The target was a YcfA-like protein from Bacillota, possibly a single domain of it: MLLGKWDKLIRDILSENKNLRFDDLSKALIKMGYKEYQPKSGGSHYTYRKEKCMPITLPKQQPMNKAYIELVSNAVKQYLETEG

The starting binder was a nanobody, numbered sequentially along its chain: QVQLQESGGGLVQAGGSLRLSCAASGGTSSIIFMGWFRQAPGKEREFVAASHWRVDLTYYADSVRGRFTISRDNAKNTVYLEMNSLKPEDTAVYYCAARTRPKGRASDTSAYDFWGQGTQVTVSS

Structure prediction before any mutation:
Amino acid sequence: MLLGKWDKLIRDILSENKNLRFDDLSKALIKMGYKEYQPKSGGSHYTYRKEKCMPITLPKQQPMNKAYIELVSNAVKQYLETEG
Amino acid sequence: QVQLQESGGGLVQAGGSLRLSCAASGGTSSIIFMGWFRQAPGKEREFVAASHWRVDLTYYADSVRGRFTISRDNAKNTVYLEMNSLKPEDTAVYYCAARTRPKGRASDTSAYDFWGQGTQVTVSS
Repeated sequence: MLLGKWDKLIRDILSENKNLRFDDLSKALIKMGYKEYQPKSGGSHYTYRKEKCMPITLPKQQPMNKAYIELVSNAVKQYLETEG
Repeated sequence: QVQLQESGGGLVQAGGSLRLSCAASGGTSSIIFMGWFRQAPGKEREFVAASHWRVDLTYYADSVRGRFTISRDNAKNTVYLEMNSLKPEDTAVYYCAARTRPKGRASDTSAYDFWGQGTQVTVSS
């Protein structure tokens, strides 16, 4: 069974790979159904919202702070358990 | 459809270890989660552990966390339950289950649509 890009991204996030970038986390959230909102004027944080889920806020930074990777990892776990 | 066959049950002394296997056949590409449940005489079937079929995501009942380990071998379409530090209260028929539809929590019995026939585990004091 061949590994798809989505399956690889999921595994990287679940393992909390420290080389994950903002774009990786953003792409995962969007694919899981979160809507992306731009930072307010002068801000650096993007907000991701999904019905019945806690909002997730990510800064556009590199390296990505572990705390943000953990937030997205938790969202991936919830998604995989309930949605697939 | 999906067919499940448990093996590895038996009699073991308290403090001992046992490894259960569950081989899946038919329709296995549709499996999302594989799980282990158990039922002691006179009790309701209860959740033990579950593993996502494609990624390393696992769940455990509080009563077995730290003592039991679920793992999978996708090449063999098999899930395993390694049970360590066994206690008399772990005595039960252990059932393998598969979930092929996205719904509910990994611990919800109703989320699983295919079941094995069970294997007896008896832990003597």

All structures and binding effects were computed rather than measured, and the predictions may be mistaken.

The first round tested L57I in the binder's CDR2, a substitution predicted to diminish binding. L57 had rested against target K77 and L80, whereas the variant could not be docked reliably. Isoleucine branches closer to the backbone, which may have suited this helical surface less well. The starting design remained the current lead.

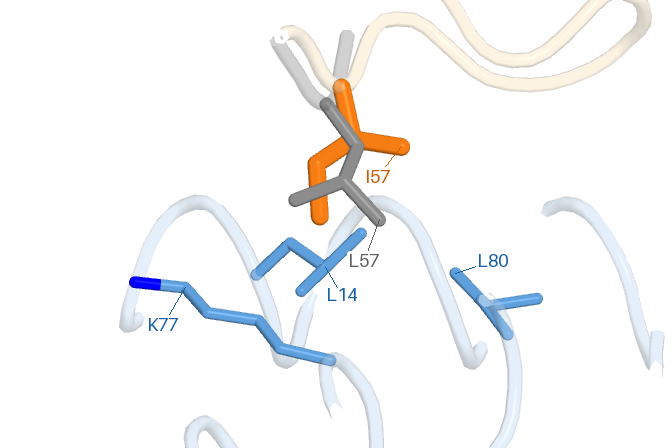
Binder substitution L57I with target L14, K77 and L80; close-ups show the old side chain in gray, the new one in orange and target residues in blue. The close-ups each come from a single predicted structure, whose polar contacts are dashed; some don't hold up in repeat predictions, and the text doesn't count them.

In round 2, I32L in CDR1 was predicted to be tolerated. I32 only grazed G84, the target's last residue, and leucine settled against it more fully. The closer contact brought no clear benefit, and the substitution was not kept.

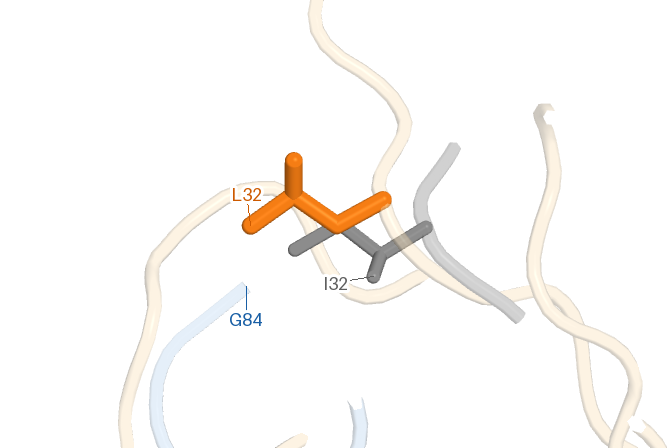
Binder substitution I32L with target G84.

Round 3 introduced P102R in CDR3, and predicted affinity held steady. Proline had leaned on target E83. Arginine could in principle pair with that acidic side chain, but it found no lasting partner. The current lead was unchanged.

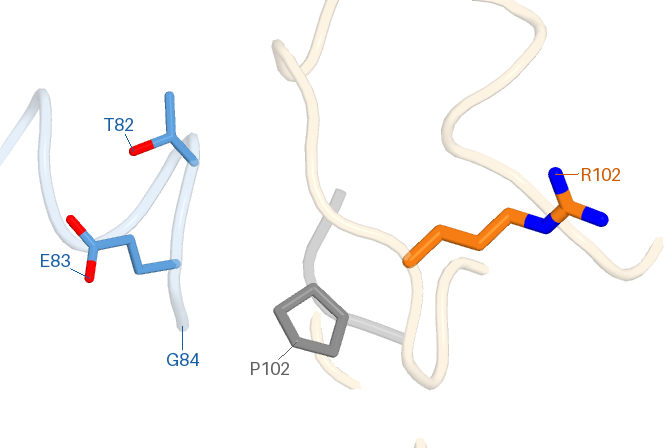
Binder substitution P102R with target T82, E83 and G84.

P102G, in round 4, also performed on a par with the current lead in silico. The contact with target E83 disappeared, while binder G104 gained a backbone-to-backbone hydrogen bond with target T82, possibly in compensation. Proline was retained, although its packing appeared dispensable in this background.

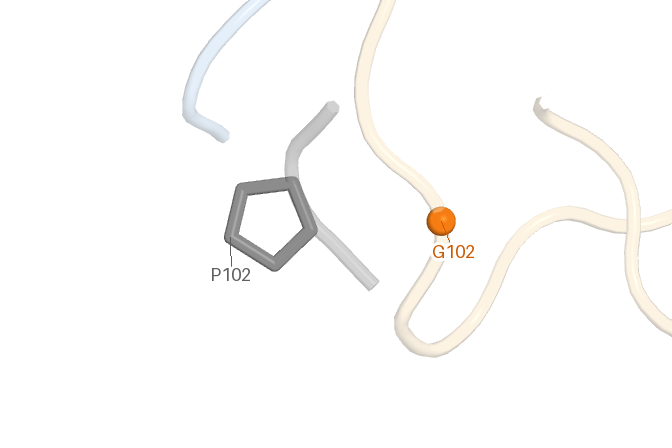
Binder substitution P102G, with the old binder laid onto the new pose and no target residue near enough to draw.

Round 5 placed F33P in CDR1 and was predicted to be damaging. The phenylalanine ring had lain against target L80 and E81, and the variant had no dependable bound pose. Proline offers much less nonpolar surface and constrains the backbone, either of which could have been responsible. It was discarded.

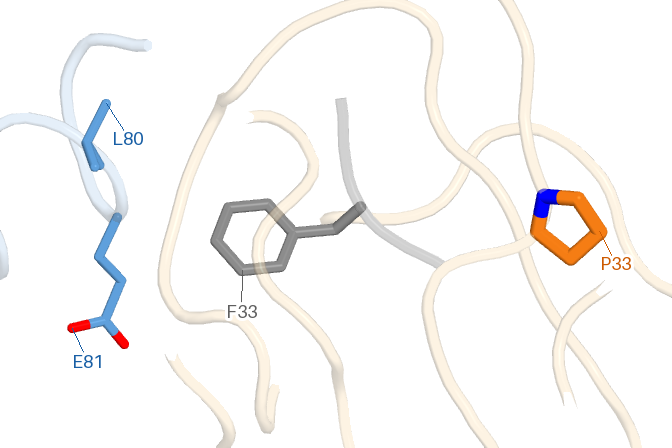
Binder substitution F33P with target L80 and E81, the variant laid onto the earlier design's pose.

With Y59L in CDR2, predicted affinity rose in round 6. Leucine packed against target E81, as tyrosine had, and the new contacts appeared elsewhere. Binder H52 and R99 gained hydrogen bonds to the backbone of target G84 and T82, respectively, and the bond from binder A106 to target E81 now joined the two backbones. The smaller side chain may have let the target's C-terminal end seat more closely. This variant became the current lead.

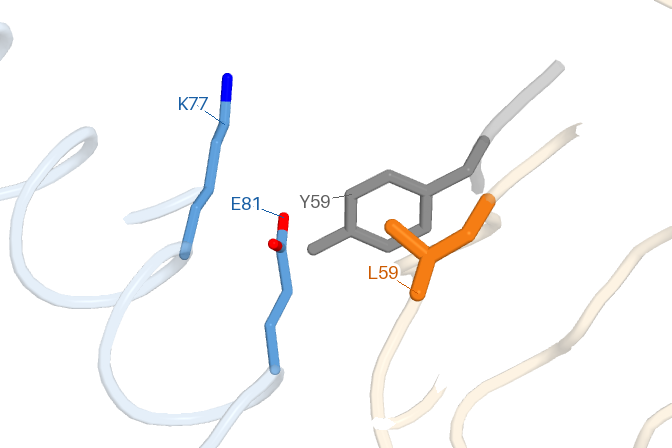
Binder substitution Y59L with target K77 and E81.

Round 7 combined V55I and L57R in CDR2, and the pair underperformed badly in silico. V55 had contacted target I10, R11 and L14, and L57 had contacted target L80, but no credible complex emerged for the variant. Extra bulk at 55 or positive charge at 57 could have disturbed this largely nonpolar patch, and their effects could not be separated. Neither was kept.

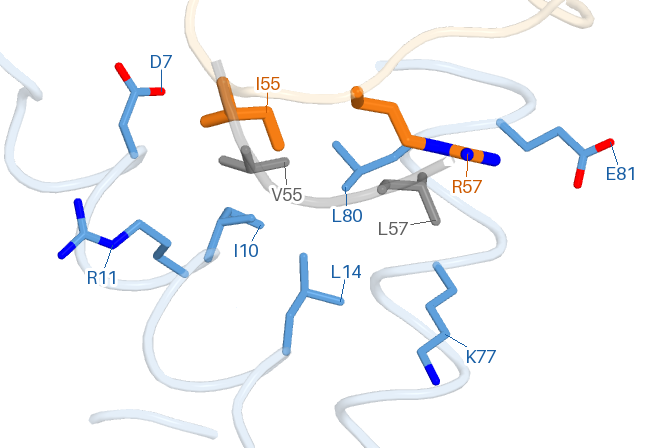
Binder substitutions V55I and L57R with target D7, I10, R11, L14, K77, L80 and E81.

L57K alone, in round 8, was predicted to diminish binding sharply. Leucine's packing against target L80 gave way to an uncertain pose. A positive charge was probably ill suited to a site beside that hydrophobic residue and target K77, which may also help explain the preceding round. Leucine stayed.

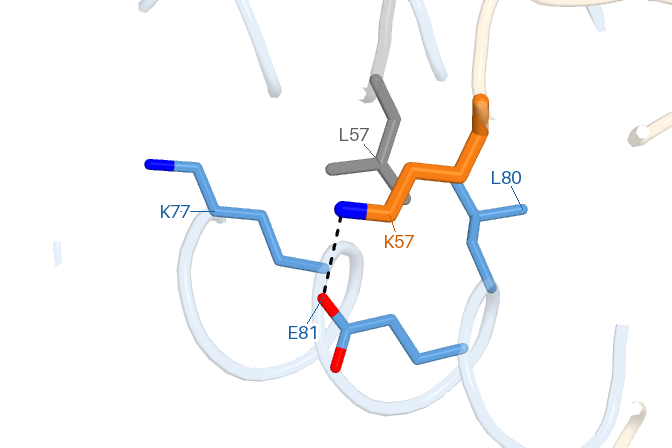
Binder substitution L57K with target K77, L80 and E81.

In round 9, F33W in CDR1 was predicted to boost binding. Phenylalanine in the current lead packed against target L80, while tryptophan covered both L80 and E81 and hydrogen-bonded to the backbone of L80 and G84. The indole offers a broader ring and an NH donor that phenylalanine lacks, a plausible match for exposed backbone oxygens at the end of a helix. W33 was carried forward.

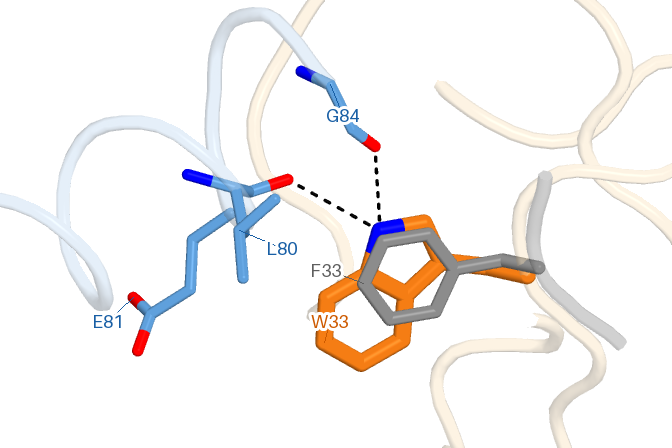
Binder substitution F33W with target L80, E81 and G84.

Predicted affinity fell in round 10 with G104L in CDR3. Both residues only brushed target E81 and T82, so the contacts did not explain the decline. The loop may have needed glycine's backbone freedom, and G104 was retained.

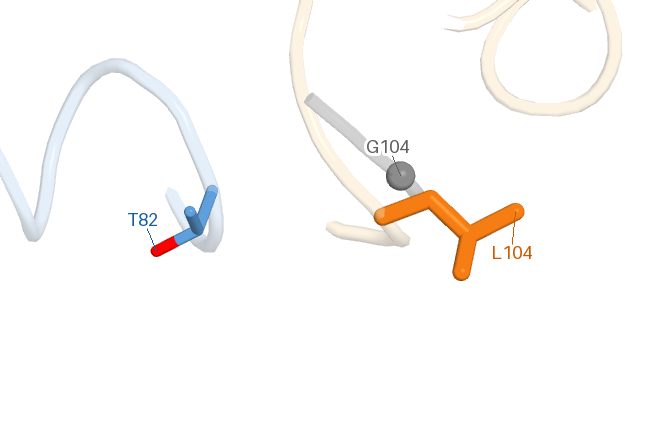
Binder substitution G104L with target T82.

Round 11 tested H52L in CDR2, which was predicted to be severely damaging. Histidine had both packed against target L80 and hydrogen-bonded to the backbone of target G84, and the variant could not be placed with confidence. Leucine has neither a flat ring nor a polar group, so hydrophobicity alone seemed insufficient here. The current lead stood.

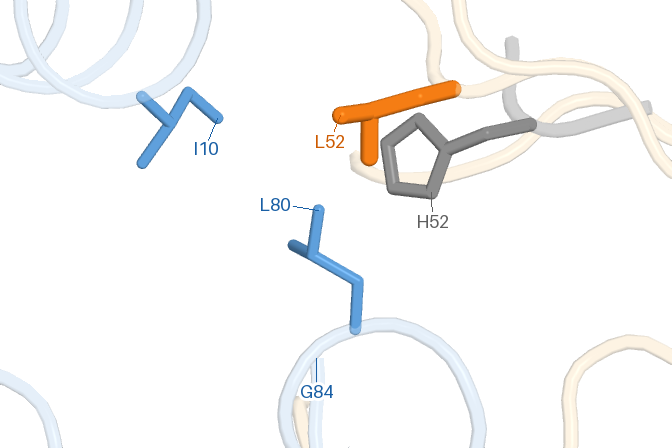
Binder substitution H52L with target I10, L80 and G84.

The CDR1 substitution I32N underperformed in silico in round 12. Isoleucine was by then packed against target G84, which asparagine hardly reached. Binder R99 gained a hydrogen bond to the backbone of target L80, but this apparently did not make up for the lost nonpolar contact. Asparagine was not adopted.

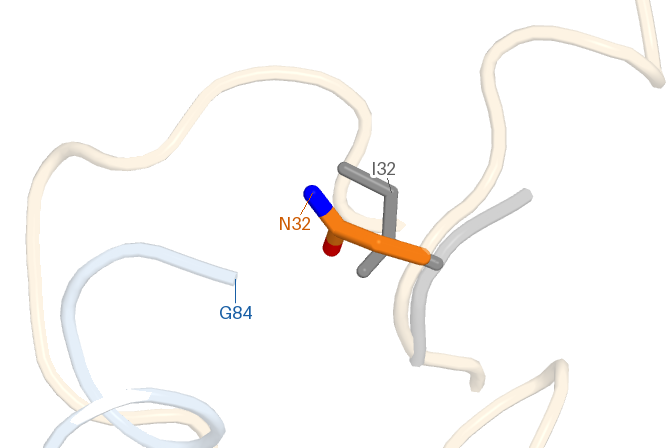
Binder substitution I32N with target G84.

L59I in CDR2 left predicted affinity essentially unchanged in round 13. Both isomers rested against target E81, suggesting that this position accepted a medium-sized aliphatic side chain with either branching pattern. The current lead kept L59.

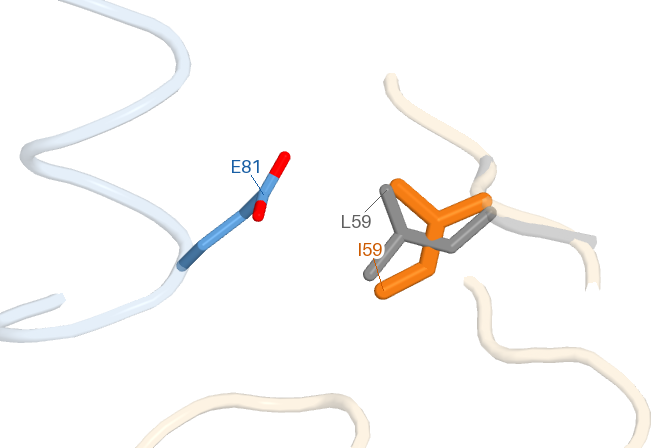
Binder substitution L59I with target E81.

In round 14, R99S in CDR3 caused a steep fall in predicted affinity. Arginine had hydrogen-bonded to the backbone of target E81 and T82, whereas serine made no persistent contact. It was probably too short to reach the carbonyl oxygens that the long, positively charged arginine could engage. R99 was retained.

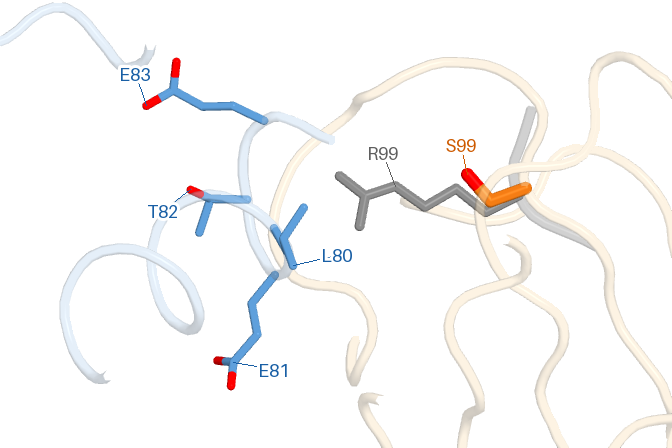
Binder substitution R99S with target L80, E81, T82 and E83.

Round 15 introduced A106R in CDR3, which was predicted to diminish binding greatly. Alanine had formed a backbone-to-backbone hydrogen bond with target E81, and the variant yielded no trustworthy pose. Despite the nearby negative charge, arginine may have been too large for a site where the two main chains met. It was set aside.

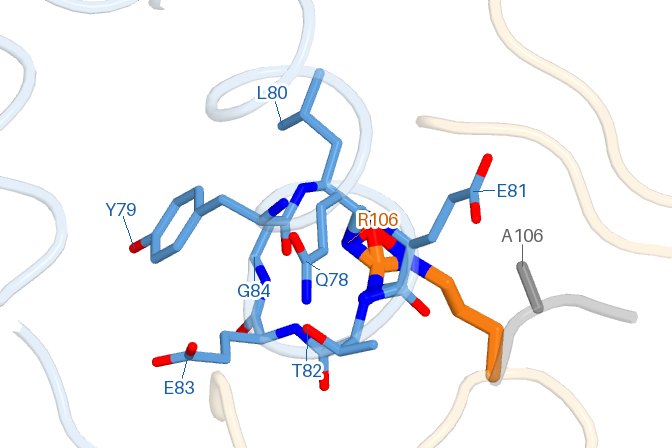
Binder substitution A106R with target Q78, Y79, L80, E81, T82, E83 and G84.

At the same position, A106V was predicted to be advantageous in round 16. Valine preserved the main-chain bond to target E81 and added packing against that residue. Binder R99 traded its backbone hydrogen bond with target E81 for one with G84, and binder P102 also came to rest against G84. A compact nonpolar side chain seemed to fill the available space without separating the backbones. This design became the current lead.

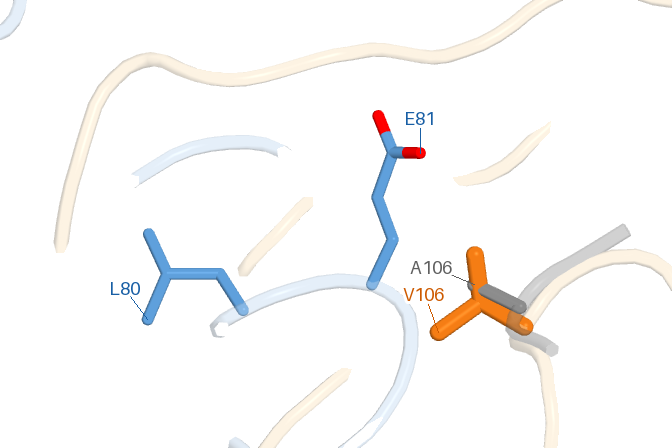
Binder substitution A106V with target L80 and E81.

Round 17 paired I32L in CDR1 with L57Y in CDR2, and the variant outperformed the current lead in silico. L32 packed against target G84, which I32 had only skimmed in that design. Y57 kept leucine's contacts with target K77 and L80 and added both packing and a hydrogen bond with E81, as befits an aromatic ring bearing a hydroxyl. Binder V55 exchanged contact with target L14 for D7, framework N74 reached target M1, and binder W33 lost its packing against target E81.

The neutral result for I32L in round 2 hinted that tyrosine mattered more, but that test used a different background and Y57 was never tried alone. Both substitutions were carried forward.

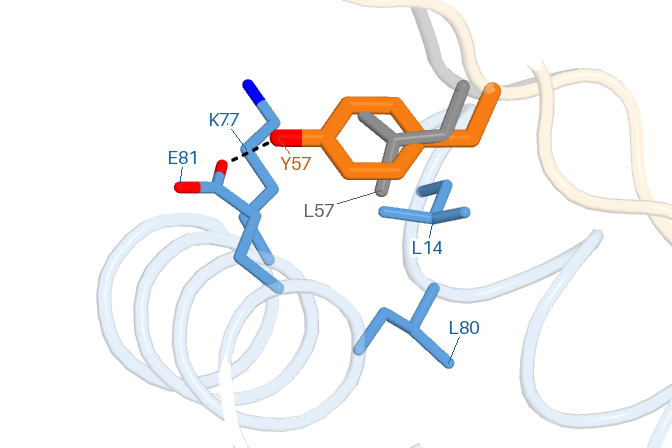
Binder substitution L57Y with target L14, K77, L80 and E81.

Together, W33M in CDR1 and P102G in CDR3 were predicted to be highly damaging in round 18. Tryptophan had packed against target L80 and hydrogen-bonded to the backbone of L80 and G84, while methionine made only glancing contact with L80. Glycine replaced proline's packing on target E83 with faint contacts to T82, E83 and G84, and binder R99 lost its bond to target G84. Because P102G had been tolerated in an earlier background, loss of the indole was the likelier cause, although this was not isolated. Neither substitution was kept.

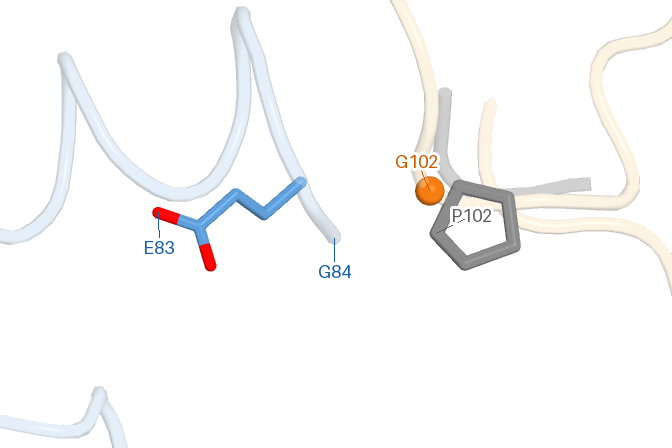
Binder substitution P102G with target E83 and G84.

In round 19, R99G in CDR3 lowered predicted affinity. Arginine's hydrogen bonds to the backbone of target T82 and G84 vanished, and glycine made no stable contact. Binder H52 regained a hydrogen bond to the backbone of target G84, but binder L32 lost its packing there and W33 its bond to that residue. As with serine, removing the long donor side chain appeared to loosen the hold on the target's C-terminus. R99 stayed.

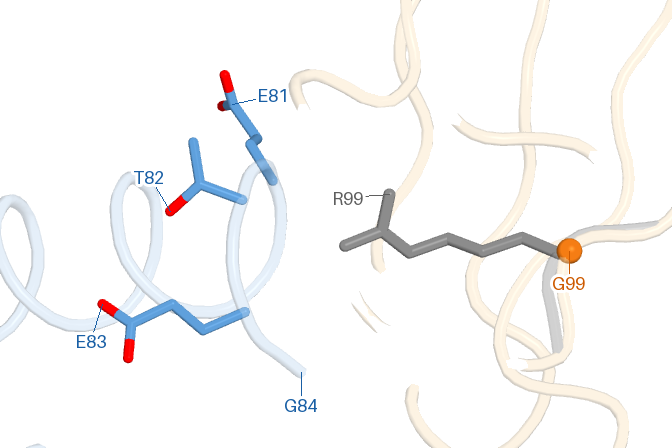
Binder substitution R99G with target E81, T82, E83 and G84.

The best design overall came from round 17 and carried I32L, F33W, L57Y, Y59L and A106V. It far outperformed the starting nanobody in silico, with a confidently modelled interface.

Its sequence was: QVQLQESGGGLVQAGGSLRLSCAASGGTSSILWMGWFRQAPGKEREFVAASHWRVDYTLYADSVRGRFTISRDNAKNTVYLEMNSLKPEDTAVYYCAARTRPKGRVSDTSAYDFWGQGTQVTVSS

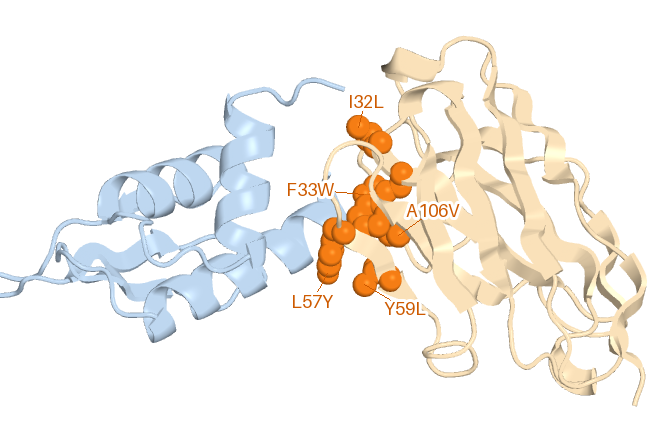
The whole final complex, with the target in pale blue, the binder in pale orange and side chains that differ from the start as orange spheres.

Overall, the predictions favored a binder that enclosed the target's C-terminal stretch, L80 to G84, with nonpolar packing and hydrogen bonds to its backbone. The preferred donors were W33 and R99, along with histidine rather than leucine at binder position 52. Target E81 was surrounded by Y57, whose ring also covered target K77 and L80, by leucine or isoleucine at 59, by a compact valine at 106, and by a salt bridge from binder R105. An aliphatic residue at binder position 32 suited target G84. On the target's N-terminal helix, binder R54 formed a salt bridge with D7 and binder V55 packed against D7 and I10, although neither position was varied alone.

The predictions disfavored positive charge or isoleucine at binder position 57, a long charged side chain at 106, short residues at 99, asparagine at 32, leucine in place of G104, and proline or probably methionine at 33. Position 102 tolerated both single substitutions tried, but arginine gained nothing there despite the neighboring acidic E83 of the target.